# A nanobody against an Arthrobacter primase-associated domain

A glutamate on a strand of the target stood out in the starting complex, where it took part in a salt bridge and in hydrogen bonds to both backbone and side-chain atoms of the binder. The target was a DNA primase/nucleoside triphosphatase C-terminal domain-containing protein from an unclassified Arthrobacter, and the binder was a 116-residue nanobody.

Target sequence: MSAPNHRQFLSECLERVPAKQPGLSDDELYGLYLSWCLLNARKPGPIASLWAAVRQEGYLQQHRGGRTEWPDLCMTGPAAVDYILASRPSLL

Starting nanobody: QLQLVESGGGLVQAGGSLRLSCTASGSAYPMGWFRQGPGKEREFVAYIRYNGGSTYYADSVKGRFTISRDNAKNTLYLQMNSLKSEDTAVYYCAAFPASGSDSAVWGKGTRVTVSS

Computed backbone of the complex, before any changes:
């Protein structure tokens, strides 16, 4: 298996946007990472390595209510579409 | 609390065109179109990136549908040309997630019926 490809994940699945509230949460970012790994037939790396890679990029980080948010990030790409469809709103 | 309102659906003959709009009550990034046909699961139609306007389409609509966005108006559009009966569906605008378990914000949908 390849070494963790955190930079590839970040470039393919995240996009910088004007800061917003609420920001992208750690849970959303991790869930997106897991979806990306699944779509690319890769095993997820240690979660601490993901956070180290995210922090190295210099994204805006905020703490609100005991959780970390990323106000200037949003998800994109095929992994984001897969993540959205898996959340399935209750319409039927 | 973000709200999305779709409009522009209706009855149209095969080969015809419709333009759907989705207005967001606030900033929503990114946005896309999904649809659910009778007796089918919801499927992806198109999305547009916030930066640079890169667009992505489901294979079934490529060359016929065009997604666009006016960020100043918080409005997403879907131009649908060369409509086919299989395009009949409720079309949903979605804002990509900002939280885990309730991650996508969905509009209530606008119905498109394509008669042959």

The site included that glutamate, E15, a loop around K20 and P22, and a nonpolar surface formed by M75, A80, V81, I84 and L85. Numbering is sequential along each chain and follows no antibody scheme. All structures and binding effects were computed, not measured.

## 1. Y29W and P30L

Binder Y29 lay against target V17, K20 and C74, and binder P30 against target C74 and M75. The double variant was predicted to bind far less tightly than the starting design. No reliable pose emerged. Larger side chains may have crowded the surface around C74, but their effects could not be separated.

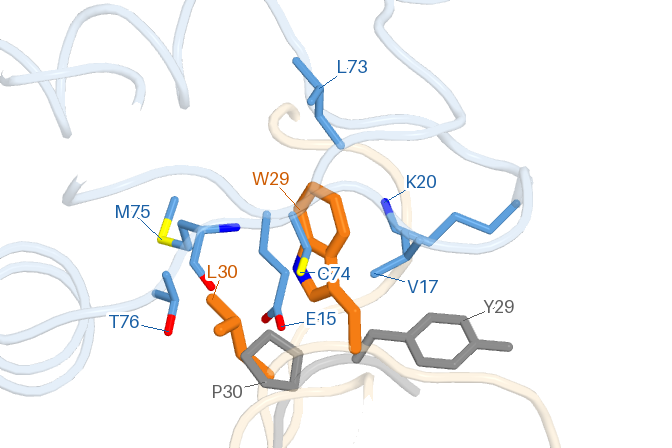
Y29W and P30L laid onto the earlier pose near target V17, K20, C74 and M75, with old side chains gray, new ones orange and target residues blue. Only one of the repeated predictions is pictured each time, with dashes for its possible hydrogen bonds; the description keeps to bonds found in a majority of the models.

## 2. Y50R

Binder Y50 hydrogen-bonded through its backbone to target E15 and rested on V17 and P18. With arginine, the computed binding outlook was strongly negative, and the binder could not be placed with confidence. A flexible, charged side chain probably replaced the ring poorly on these nonpolar residues, despite the nearby glutamate.

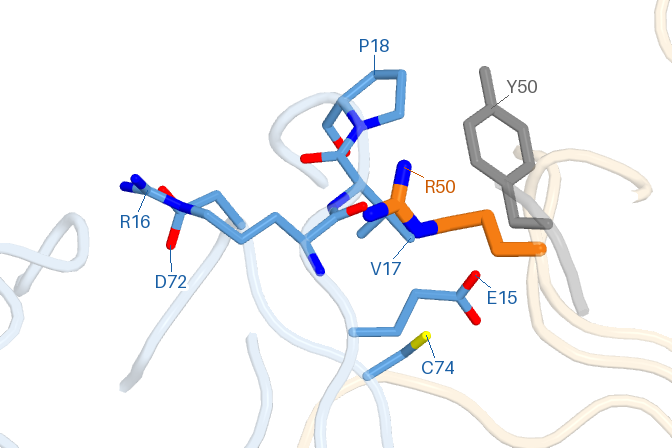
Y50R laid onto the earlier pose beside target E15, V17 and P18.

## 3. A104I

Binder A104 only grazed target I84 and S87. Isoleucine hurt predicted binding and left the pose uncertain. Although I84 offered a hydrophobic partner, there may have been too little room for a branched side chain.

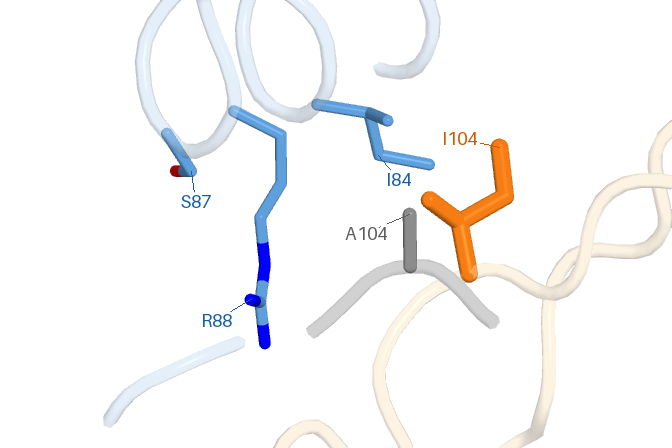
A104I with target I84, S87 and R88.

## 4. P30L

This variant changed only binder P30, the neighbor of target C74 and M75. The complex was expected to form much less readily, and no dependable pose was found. P30L thus sufficed for a large loss without Y29W, perhaps because proline's compact ring both fitted the surface and restrained the loop.

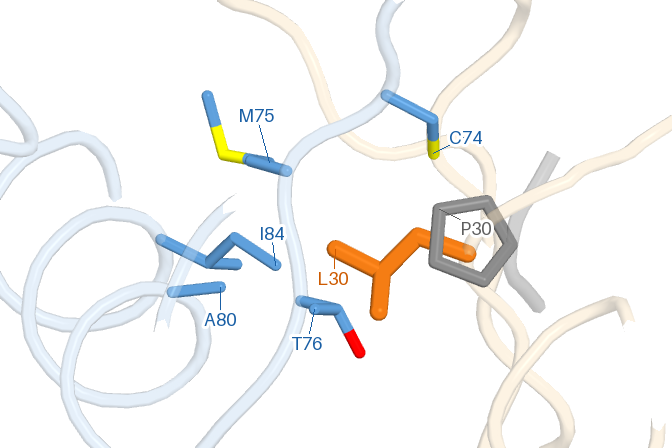
P30L with target C74, M75 and T76.

## 5. R49Y and G100I

Binder R49 formed the salt bridge with target E15, while binder G100 brushed target S25 and E28. In the models, the pair of edits seemed to hurt binding badly. The new contacts were unresolved. Loss of the charge pair, added bulk at the glycine, or both could have been responsible.

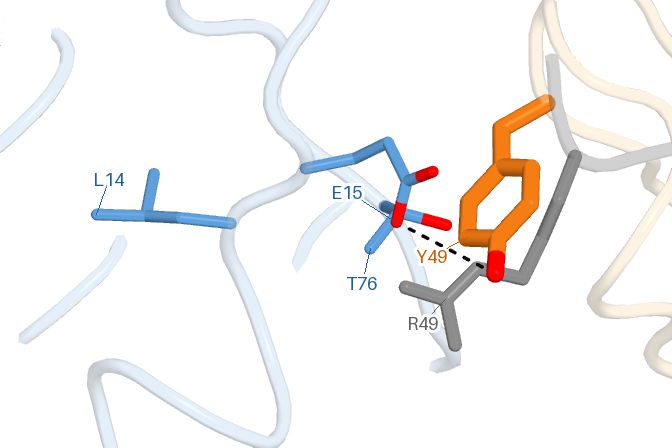
R49Y with target L14, E15 and T76.

## 6. S103P

Binder S103 made only glancing contact with target S87. Proline was predicted to make the binder inferior to the starting design, which remained the best so far. Without a trustworthy pose, one could only infer that proline restricted the backbone unfavorably.

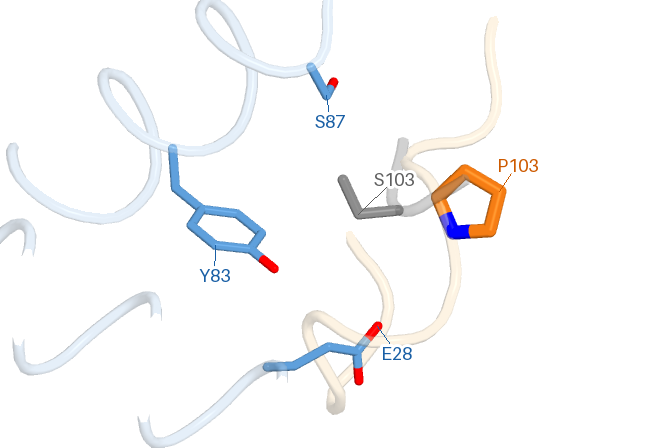
S103P laid onto the earlier pose near target E28, Y83 and S87.

## 7. A98G and S103D

Binder A98 sat against target P22, and binder S103 lay at the edge of target S87. This variant was predicted to bind more tightly than the starting design, and both edits were carried forward.

G98 made a backbone-to-backbone hydrogen bond with target L24, whereas D103 only skimmed target E28. Binder A104 settled onto target I84, although binder D102 came near the like-charged E28. Removing a methyl group plausibly let the backbones meet, but neither edit was tested alone.

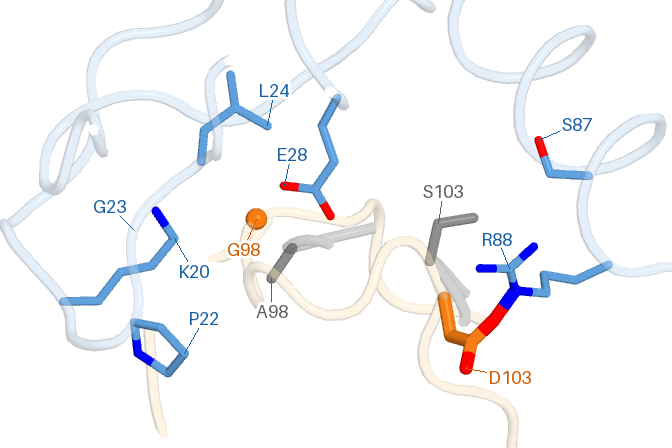
A98G and S103D with target P22, L24, E28 and S87.

## 8. D103W

Binder D103 had scarcely any contact with target E28. The predicted outlook for tryptophan was nevertheless strongly negative, with no settled pose. Together with S103P, this suggested that the position suited small polar residues such as serine and aspartate.

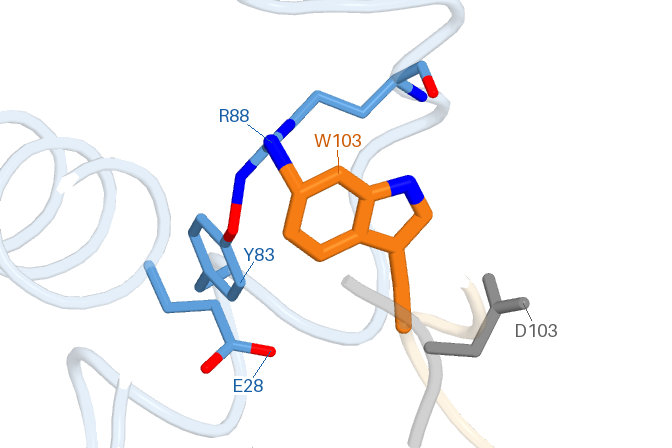
D103W with target E28, Y83 and R88.

## 9. P30E

In the best design so far, binder P30 touched target C74 and T76. Glutamate severely hurt computed binding, and its contacts could not be assigned. Both a nonpolar and a charged replacement had now fared poorly, pointing to a need for proline's shape or rigidity.

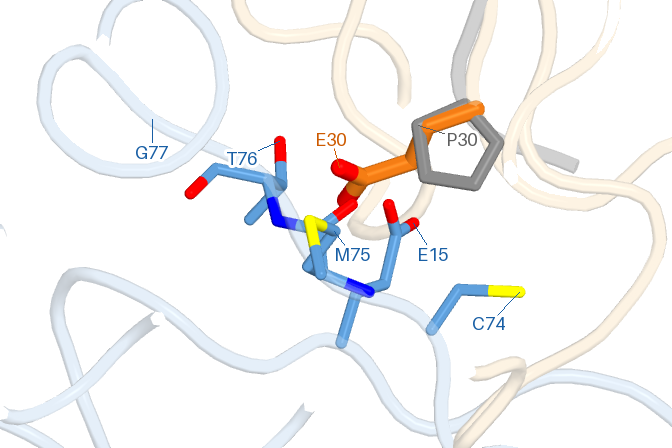
P30E laid onto the earlier pose near target E15, C74 and T76.

## 10. S99V

Binder S99 lightly touched target P22 and G23. With valine, the complex was expected to form less readily. V99 rested on P22, but binder Y47 traded its hydrogen bond and packing at target G77 for contact with T76, and binder P97 lost its packing against target M75. The local gain apparently did not repay these disturbances.

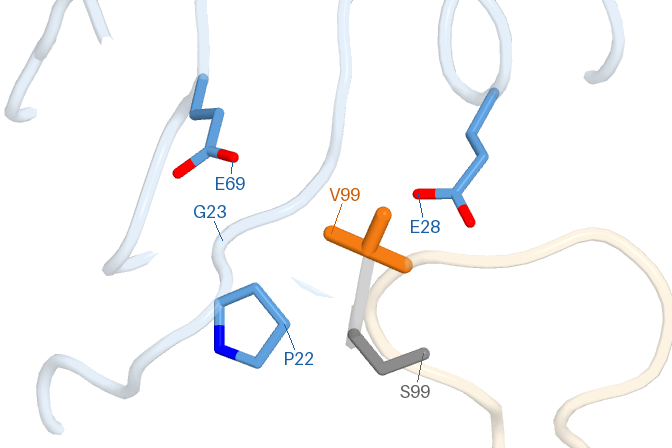
S99V with target P22, G23 and E28.

## 11. S99Y

The same binder serine, at the fringe of target P22 and G23, became tyrosine. Modeled binding seemed to suffer greatly, and no convincing pose remained. The penalty grew from valine to tyrosine, consistent with limited space beside this target loop.

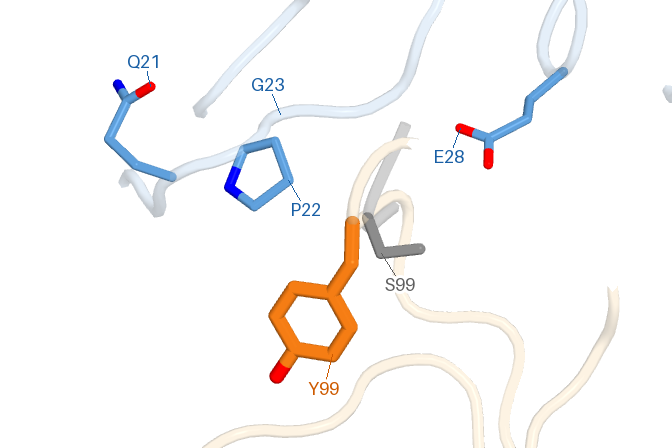
S99Y with target Q21, P22, G23 and E28.

## 12. G52D

Binder G52 had no persistent contact with the target. Aspartate was predicted to make the binder far superior to the best design so far, and the edit was kept.

D52 had no steady partner on the target either. Elsewhere, binder S27 gained a backbone hydrogen bond to target K20, binder Y29 reached target P18, and binder D103 approached the like-charged target E28. Replacing a flexible glycine may have steadied the loop bearing Y50 and N51, but the contacts did not directly explain so large a gain.

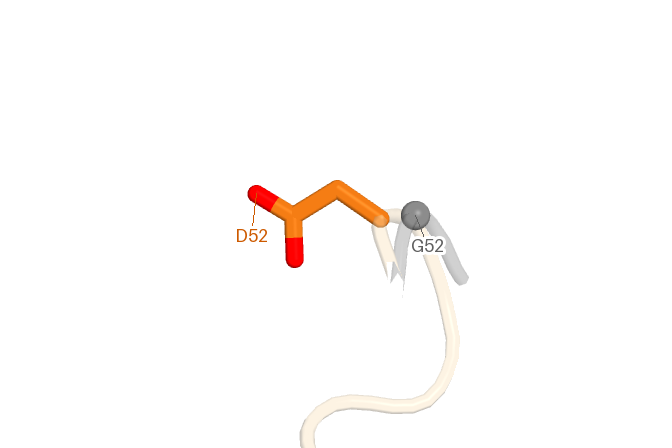
G52D, with no target residue close enough to be drawn.

## 13. S27T and A28R

Binder S27 held that backbone bond to target K20, while binder A28 had no lasting contact. The variant was predicted to bind far less tightly than the best design so far.

The pose shifted, and neither new residue engaged the target steadily. Binder Y29 left target V17 and P18, and binder Y50 also lost P18. Losing this aromatic packing and the K20 bond probably mattered, though neither edit could be singled out.

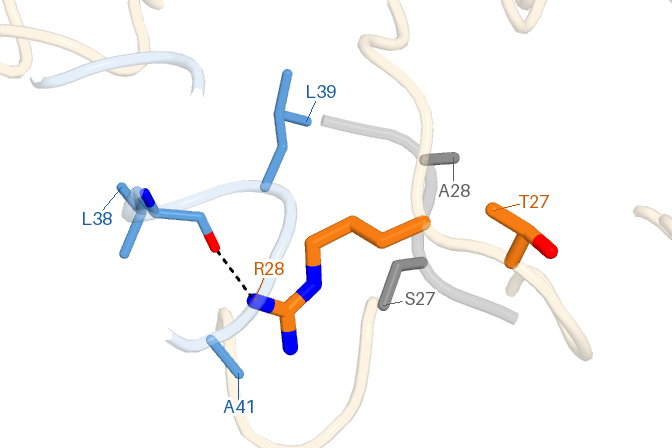
S27T and A28R, with the old binder laid onto the new pose, near target L38, L39 and A41.

## 14. P97A

Binder P97 shared a backbone hydrogen bond with target M75 and lay against M75 and I84. The computed outlook for alanine was positive, and the edit was carried forward.

In a shifted pose, A97 met target K20, and binder F96 took over the backbone bond to M75. Binder F34 gained contact with target I84, and the backbone of binder S99 bonded to target E28. Binder S27, Y29 and N51 lost links to target K20, P18 and R16, respectively. Releasing the proline's constraint presumably let the loop seat well enough to outweigh those losses.

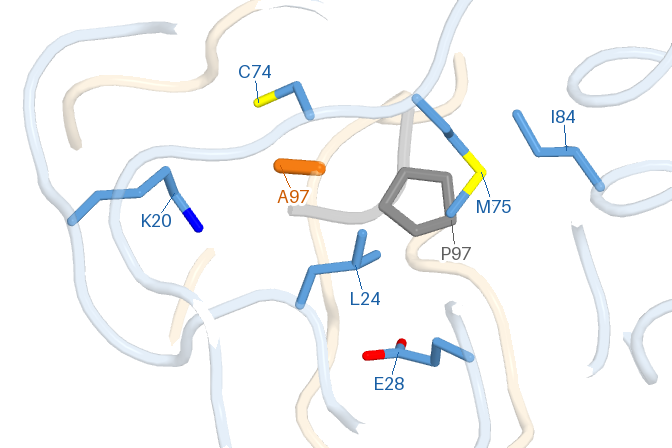
P97A with target K20, E28, M75 and I84.

## 15. G100S and S101A

Binder G100 hydrogen-bonded through its backbone to target R67, and binder S101 grazed target E28, R67 and Y83. Together, the edits greatly hurt predicted binding.

S100 merely brushed E28, without the R67 bond, and A101 had no steady contact. Binder P30 and F34 lost packing on target C74 and I84, respectively, and binder N51 lost a hydrogen bond to target E15. The loop may have needed glycine's backbone freedom, although S101A could also have contributed.

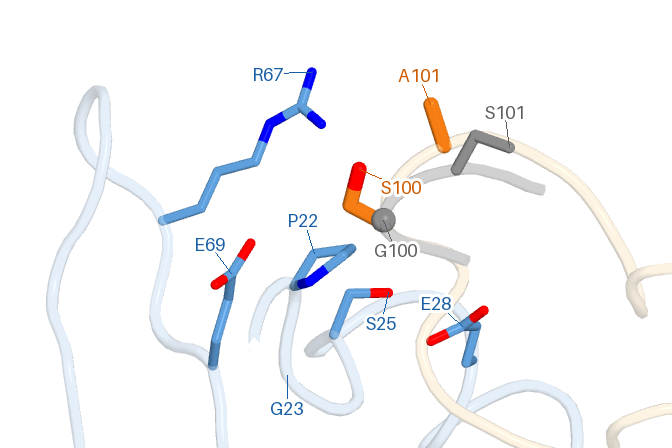
G100S and S101A with target S25, E28 and R67.

## 16. G100F

Binder G100, the backbone partner of target R67, was here replaced alone. Phenylalanine was predicted to leave the binder far inferior to the best design so far.

F100 only skimmed target E28, and the R67 bond disappeared, as did the packing of binder A97 on target K20 and binder A104 on target I84. New contacts from binder R42 and N51 evidently did not compensate. Every variant replacing G100 fared poorly, suggesting a backbone shape that favored glycine.

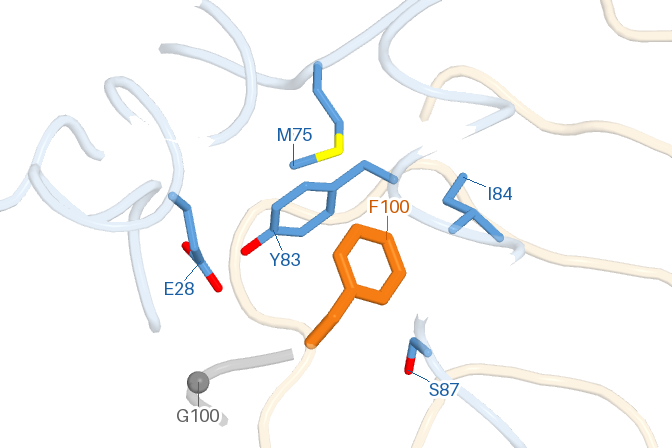
G100F, with the old binder laid onto the new pose, near target E28, M75, Y83 and I84.

## The best design and what the target favored

The best design overall was variant 14, carrying G52D, P97A, A98G and S103D. It was predicted to bind far better than the start, with a confidently modeled interface.

Final nanobody: QLQLVESGGGLVQAGGSLRLSCTASGSAYPMGWFRQGPGKEREFVAYIRYNDGSTYYADSVKGRFTISRDNAKNTLYLQMNSLKSEDTAVYYCAAFAGSGSDDAVWGKGTRVTVSS

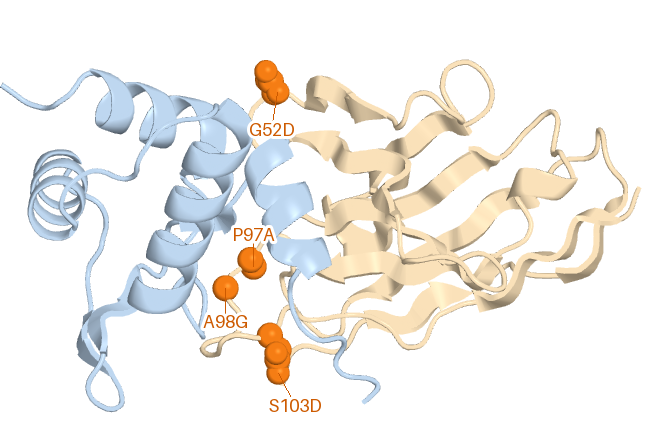
The final complex, with the target pale blue, the binder pale orange and side chains that differ from the start as orange spheres.

The predictions favored aromatic side chains at binder F34, F44, F96 and W106, with a small A104, to cover the nonpolar surface around target M75, V81, I84 and L85. The role of these rings was inferred from contacts alone. Binder R49, Y50 and N51 gathered around target E15, with Y50 also covering V17 and P18, while proline at binder position 30 fitted against target C74. Aspartate was preferred to glycine at binder position 52, despite lacking steady contact.

In the binder's long loop, the models favored small residues and backbone hydrogen bonds: A97 and G98, then S99 bonding to target E28 and G100 to target R67, with a small polar residue at binder position 103. They disfavored bulk at binder positions 99, 100, 103 and 104, proline at 103, arginine at 50, replacement of P30, and the paired edits at 27 and 28.